User: My target is an Enterococcus Rep family protein, possibly just one domain: MSEKIIKGRDWAFIVYPESAPENWREVLDETRMRWVESPLHDKDFNPDGTPKKPHWHVMLSADGPITLKAINKIIEPLNTPAPQKVGSGRGMIRYFIRFCCKVLNKE
The starting design is an 82-residue minibinder: QNYRMFEEDGIFILKGKNREISLSKGASSEEIIKFLRKLAKINAMAFLLFLASSFFKENVVERGDKEALKAAKEILKELESQ

Predicted structure:
Amino acid sequence: MSEKIIKGRDWAFIVYPESAPENWREVLDETRMRWVESPLHDKDFNPDGTPKKPHWHVMLSADGPITLKAINKIIEPLNTPAPQKVGSGRGMIRYFIRFCCKVLNKE
Amino acid sequence: QNYRMFEEDGIFILKGKNREISLSKGASSEEIIKFLRKLAKINAMAFLLFLASSFFKENVVERGDKEALKAAKEILKELESQ
């Protein structure tokens, strides 16, 4: 019973064109939650230098905190890797800069 | 409010239900800064995702557009203070 329940308002996940159903955007739209889709990332590399599969970054926002279990149920039809909780406000921006846009961390 | 971002024929596009804005490859620093400000005003998440895009990397960072990069950092500071 020492495991804590992960809750968050804002969640980030990756959608793969090769794995997601064609209607994945309609699935998200039916949730009535706010979400944003990045441009397609098709030039990224893993830390070991191998190419990453083409993907979109998607951020999904609930009106209040939801559990990891709830977000997984929502995105399950999209065939995505596990979502990540994104901190609110300042934490969200810091997470984004560190993990999605390294260019602004230079210097 | 749901937004999609994509590139088409050298143009970066943000598209929502009732709004669309765009930025052409090779845009001037002034045009890029106006786009950054407009984008952040429309949706902070879209702004952040744009900064992570290959379009921003190729047209701002790799070109050494220091004014546009400075503007992006200023907008980030403003968003952090909210």
How does it sit?

Reply: The structures are predicted, and every binding outcome is computed from them rather than measured. The binder's first strand pairs with a target strand, with binder Tyr3 and Met5 making backbone hydrogen bonds to target Glu37. The binder's second helix lays Met45, Leu48, Leu49 and Ala52 across a largely hydrophobic target surface that includes Val36, Met59, Met92 and Phe96.

User: Does the Met5Phe, Phe6His variant bind less well than the start?

Reply: Yes, far less well by prediction, with no reliable bound pose. Binder Met5 rests against target Ser38 and Pro39, while binder Phe6 has no steady target contact. A rigid ring may fit poorly at position 5, or histidine may unsettle the binder's strand.

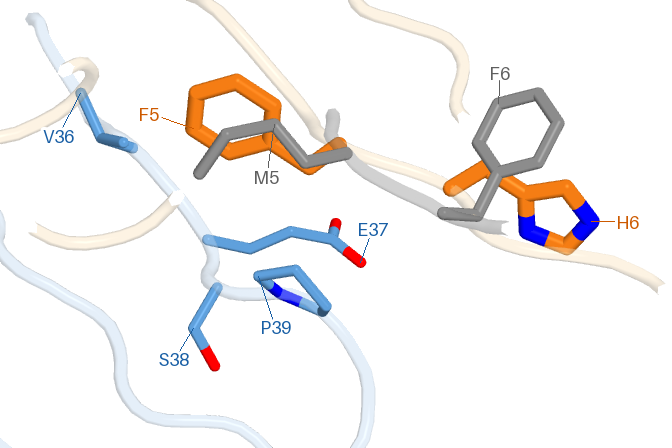
Met5Phe and Phe6His near target Glu37 and Pro39, with old side chains gray, new ones orange and target residues blue. The close-ups each come from a single predicted structure, whose polar contacts are dashed; a bond that most other predictions lack is treated as absent in the text.

User: Are Gln1Phe and Leu48Phe together beneficial, detrimental or neutral?

Reply: Neutral, as modelled. Binder Phe1 turns a glancing contact into packing with target Arg34 and a backbone hydrogen bond to Trp35. Binder Phe48 reaches beyond target Phe96 to Met92 and Ile93. However, binder Asn2 loses its hydrogen bonds, which may cancel the gains.

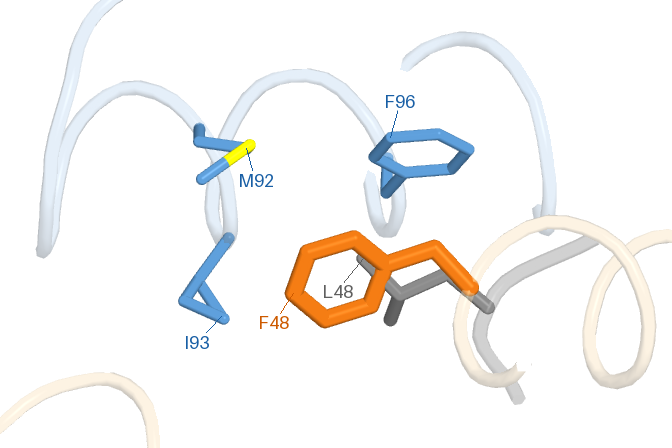
Leu48Phe beside target Met92, Ile93 and Phe96.

User: Is Gln1Met with Asn2Leu predicted to strengthen or weaken binding?

Reply: Neither; predicted binding stays about the same. Binder Asn2 gives up its hydrogen bond to target Asp29, but the new Met1 supplies one through its backbone, and binder Leu2 pairs with target Trp35. This terminal loop seems able to trade contacts.

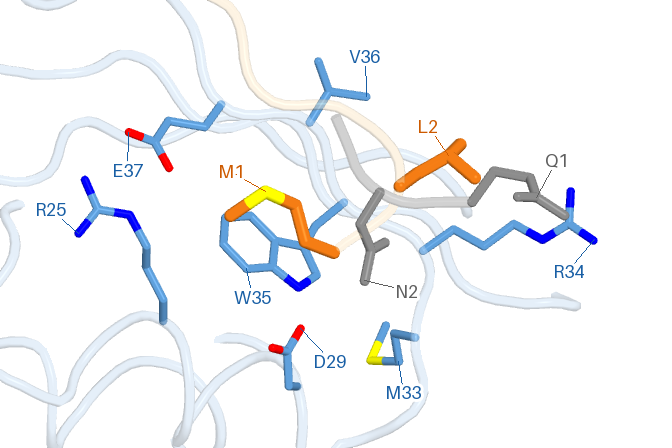
Gln1Met and Asn2Leu near target Asp29, Arg34 and Trp35.

User: After Ala52Leu and Glu80Gln, does the binder attach better?

Reply: No, it is predicted to attach less well, and its placement becomes uncertain. Binder Ala52 nestles against target Phe96, Cys100 and Cys101, where leucine may be too bulky. Glu80, in the binder's fourth helix, touches target Ile93, so that mutation could also contribute.

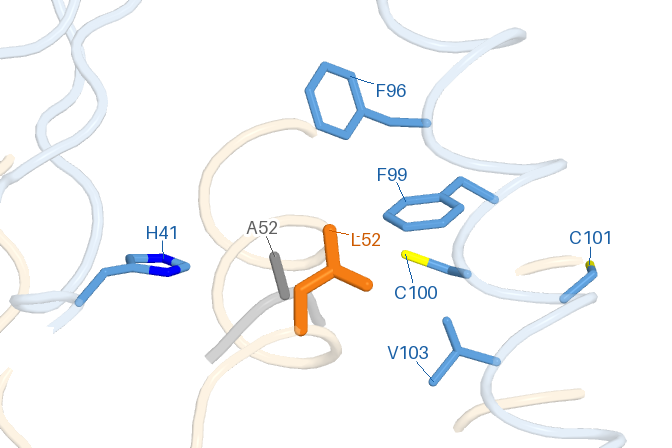
Ala52Leu among target Phe96, Cys100 and Cys101.

User: Assess whether Arg4Ser with Leu49Met damages binding.

Reply: It doesn't; computed binding is stable. Binder Ser4 replaces a salt bridge to target Glu37 with a hydrogen bond and removes a positive charge near target Arg25, perhaps an even exchange. Binder Met49 keeps target Val36 and Ser38 but trades Phe96 for His57 and Val58.

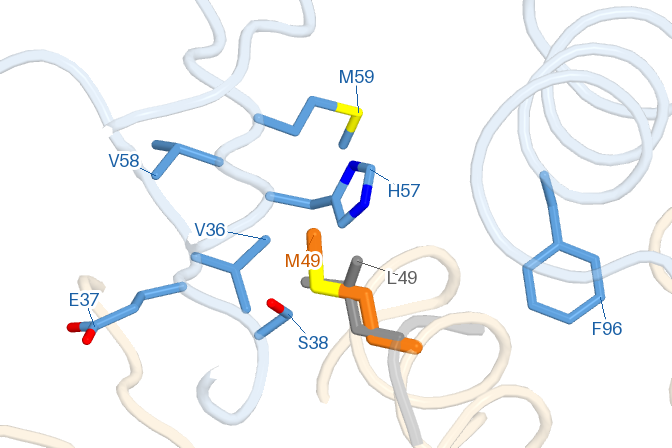
Leu49Met near target Val36, His57, Val58 and Phe96.

User: Is Met5Leu with Phe56Met a gain or a loss?

Reply: Seemingly a wash in the predictions, so the start remains the running best. Binder Leu5 reproduces methionine's contacts with target Glu37, Ser38 and Pro39. In the binder's third helix, position 56 loses only a faint brush with target Val103.

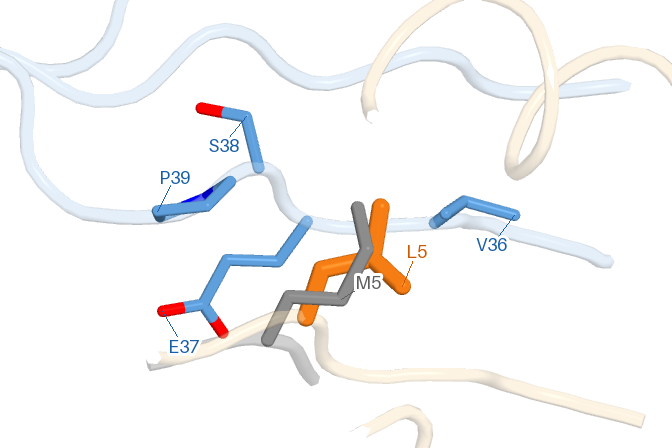
Met5Leu beside target Glu37, Ser38 and Pro39.

User: Does the Asn43Glu, Leu49Phe variant bind less well than the running best?

Reply: No, it is predicted to bind better, and both mutations carry forward. Binder Phe49 retains leucine's contacts with target Val36, Ser38 and Phe96 while adding Glu37, His57 and Val58. The ring plausibly fills this space more completely. Credit is uncertain, though, because binder loop residue 43 also goes from grazing target Val36 to resting against it.

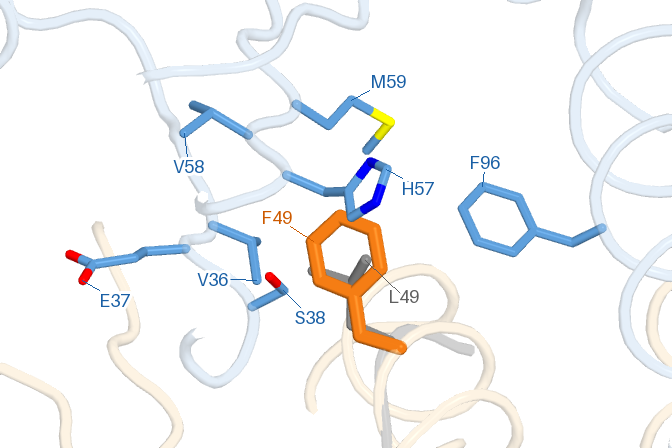
Leu49Phe among target Val36, Ser38, His57, Val58 and Phe96.

User: Choose a label for Met5Gln with Ala52Pro: beneficial, detrimental or neutral.

Reply: Detrimental, by prediction. Binder Gln5 still hydrogen-bonds to target Glu37, but loses the backbone pairing and the contact with Ser38. Binder Pro52 keeps target Phe99, which alanine touches in the running best, and adds Cys100. Poorer strand pairing or proline straining the helix could explain the decline.

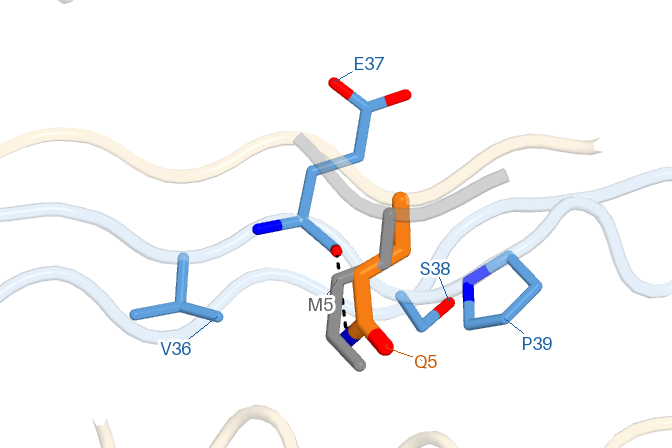
Met5Gln beside target Glu37, Ser38 and Pro39.

User: Should Ala46Met with Lys73Leu strengthen or weaken binding?

Reply: It is predicted to weaken it greatly, leaving no dependable pose. Ala46, in the binder's second helix, only skims target Val36, yet there may be no room for methionine. Lys73, in its fourth helix, leans on target Leu104, and either mutation could be responsible.

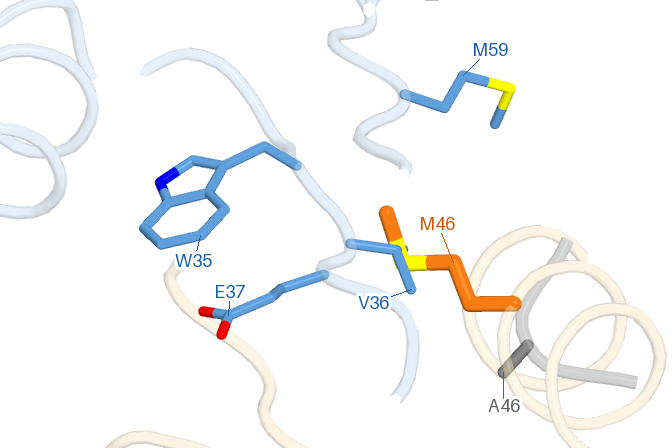
Ala46Met, overlaid on the earlier design's pose, near target Val36 and Met59.

User: With Asn2Ile and Arg4Asp, does the binder attach better than before?

Reply: No, modelled attachment is far poorer, with no settled placement. The mutations remove binder Asn2's hydrogen-bonding group near target Asp29 and binder Arg4's salt bridge to target Glu37. Since serine is tolerated at position 4 in an earlier step, repulsion between aspartate and that glutamate may matter more than the missing bridge.

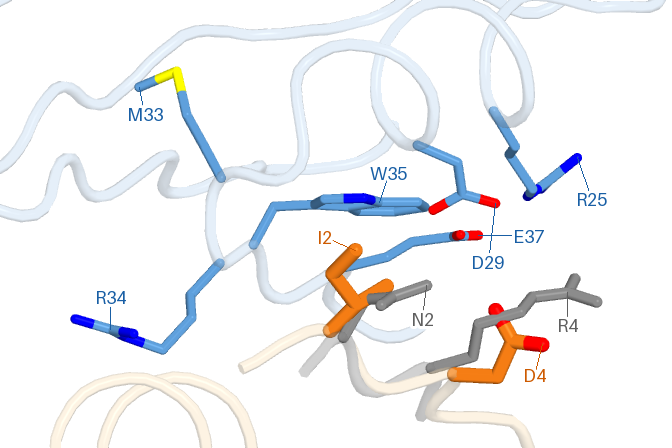
Asn2Ile and Arg4Asp, overlaid on the earlier pose, near target Arg25, Asp29 and Glu37.

User: Does Leu48Ile with Glu58Met damage binding?

Reply: It does; predicted binding suffers badly, and no convincing complex emerges. Binder Leu48 lies against target Phe96, while Glu58, in the binder's third helix, now only grazes target Lys43. Isoleucine branches close to the backbone and may fit poorly here, or the lost negative charge may matter.

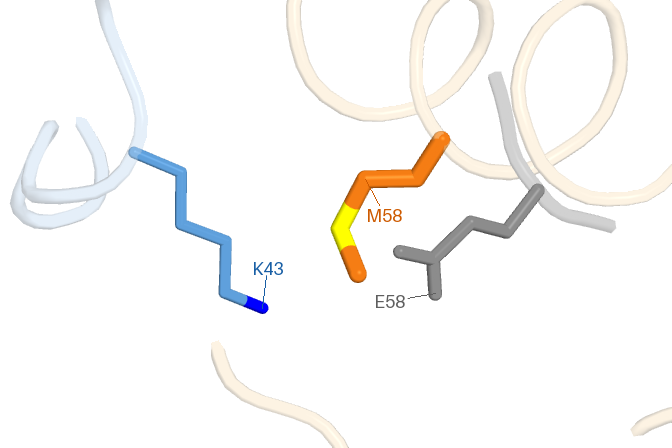
Glu58Met, overlaid on the earlier pose, near target Lys43.

User: Would you call Met5Tyr with Phe49Met a gain or a loss?

Reply: Seemingly a large loss, with no trustworthy predicted pose. Binder position 49 gives up the ring spanning target Val36, His57 and Phe96. Methionine is tolerated there in place of leucine, however, so suspicion also falls on binder Tyr5, another aromatic ring beside target Pro39.

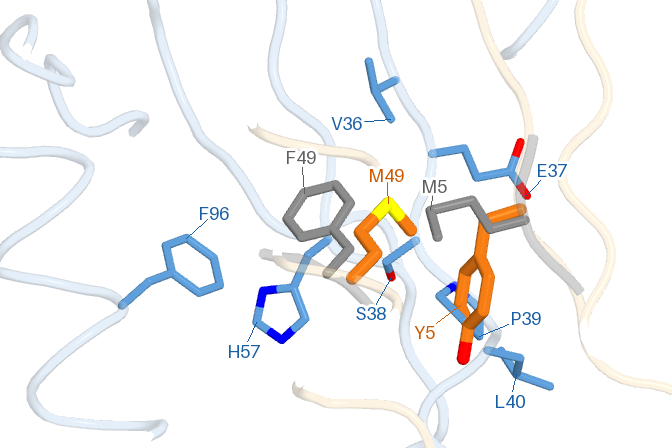
Met5Tyr and Phe49Met, overlaid on the earlier pose, near target Val36, Pro39 and His57.

User: Does the Met45Ile, Ala52Ser variant bind less well than the running best?

Reply: No, predicted binding improves, making this the running best. Binder Ile45 keeps target Met59 and Met92 and exchanges Phe96 for Val36. Binder Ser52 leaves target Phe99 and lightly touches His41, Cys100 and Cys101. Compact isoleucine may suit the hydrophobic strand surface while serine stays small enough to fit, but this step doesn't separate them.

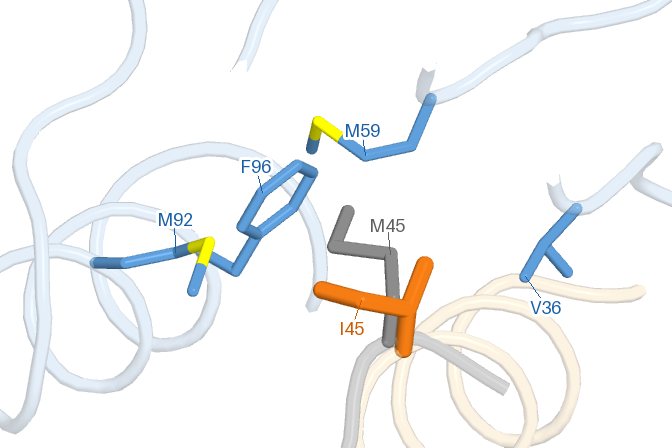
Met45Ile among target Val36, Met59, Met92 and Phe96.

User: Is Met5Leu with Ser24Pro beneficial, detrimental or neutral?

Reply: Beneficial in the predictions, and both are kept. Binder Leu5 holds target Glu37 and Pro39 but loses Ser38. Position 24, in the binder's third strand, has no steady target contact before or after. Elsewhere, binder Leu48 gains target Met92, and binder Leu51 gains target Phe96. Met5Leu also appears in a neutral step, so proline or the changed background may matter; contacts at the mutated positions don't explain the gain.

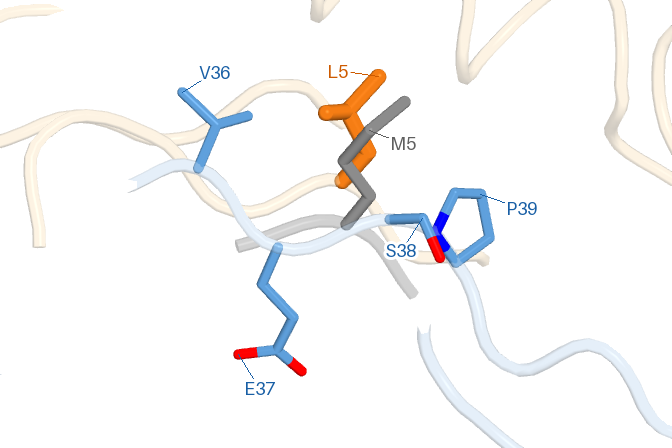
Met5Leu near target Glu37, Ser38 and Pro39.

User: Are Glu20Ser and Lys41Glu expected to strengthen or weaken binding?

Reply: Neither; expected binding is about the same, and the running best stands. These positions, in the binder's third strand and first helix, make no lasting target contact before or after, which probably explains the indifference.

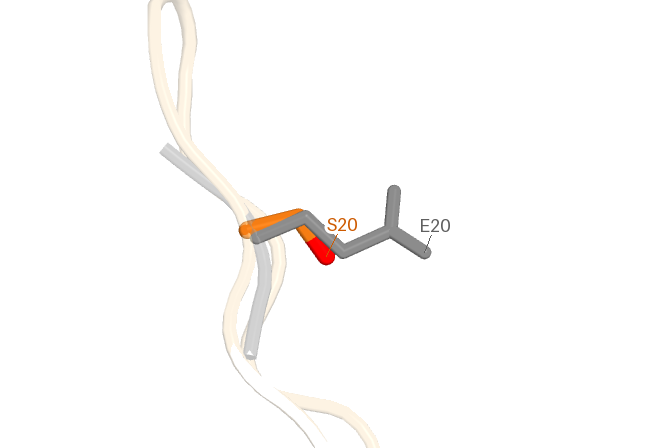
Glu20Ser, with no target residue close enough to draw.

User: After Arg4Tyr and Lys73Arg, does the binder attach better?

Reply: No, it is predicted to attach far less well, without a reliable pose. Binder Arg4 lies against target Glu37, and binder Lys73 now forms a salt bridge with target Glu107. Arginine preserves the charge at 73, so the ring at 4 seems the likelier culprit.

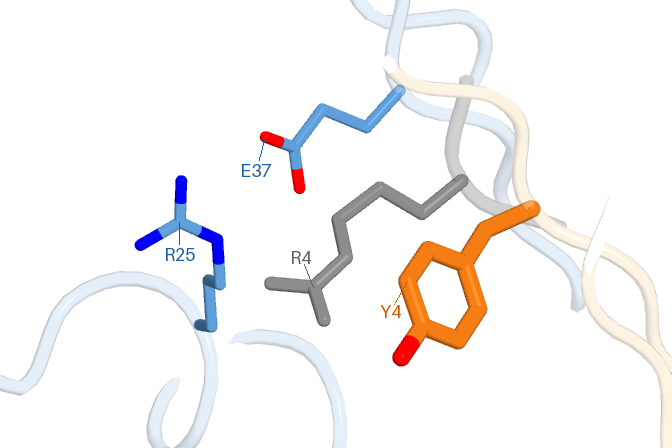
Arg4Tyr, overlaid on the earlier pose, near target Arg25 and Glu37.

User: Assess whether Arg4Phe with Ile45Trp damages binding.

Reply: It does; computed binding suffers severely, and the binder has no clear placement. Binder Ile45 sits against target Val36 and Met59, where tryptophan may be too large. Another ring at binder position 4, beside target Glu37, could also be responsible.

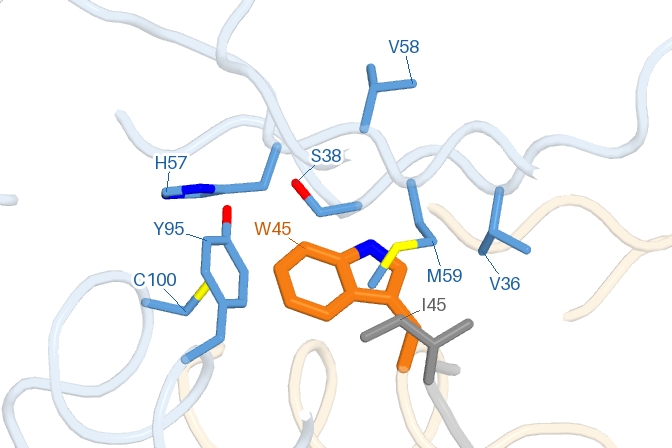
Ile45Trp, overlaid on the earlier pose, near target Val36, Met59 and Tyr95.

User: Which design is best overall?

Reply: The one carrying Met5Leu, Ser24Pro, Asn43Glu, Met45Ile, Leu49Phe and Ala52Ser. It is predicted to bind far better than the start, with a confidently modelled interface.
Its sequence is: QNYRLFEEDGIFILKGKNREISLPKGASSEEIIKFLRKLAKIEAIAFLFFLSSSFFKENVVERGDKEALKAAKEILKELESQ

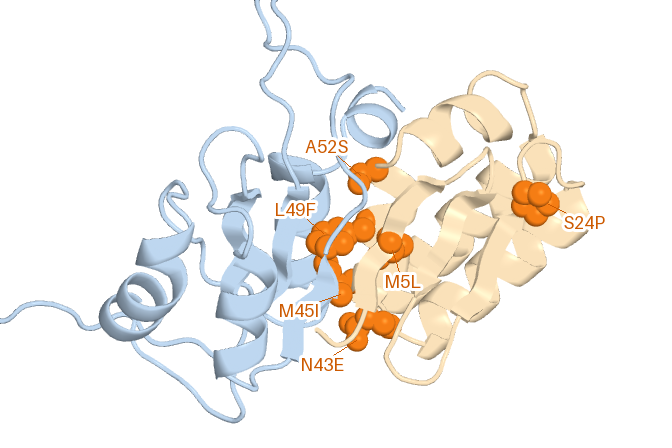
The final complex, with the target pale blue, the binder pale orange and side chains that differ from the start as orange spheres.

User: What does this target want from a binder?

Reply: The predictions favor a paired strand beside a hydrophobic helix. Binder residues 2, 3 and 5 make backbone hydrogen bonds along target Trp35 and Glu37, with leucine or methionine at 5 against target Pro39.

On the binder's helix, they favor isoleucine at 45 against target Val36 and Met59, leucines at 48 and 51 around target Phe96, phenylalanine at 49 reaching target His57 and Val58, and a small residue such as serine at 52 beside target Cys100. Binder Glu43 also rests on target Val36, while binder Glu58 and Lys73 form salt bridges with target Lys43 and Glu107, respectively.

In the binder, they disfavor aromatics at 4 or 5, aspartate at 4, glutamine at 5, tryptophan at 45, methionine at 46, isoleucine at 48, leucine or proline at 52, and removing the charge at 58 or 73. Every step pairs two mutations, so each single-position preference remains an inference.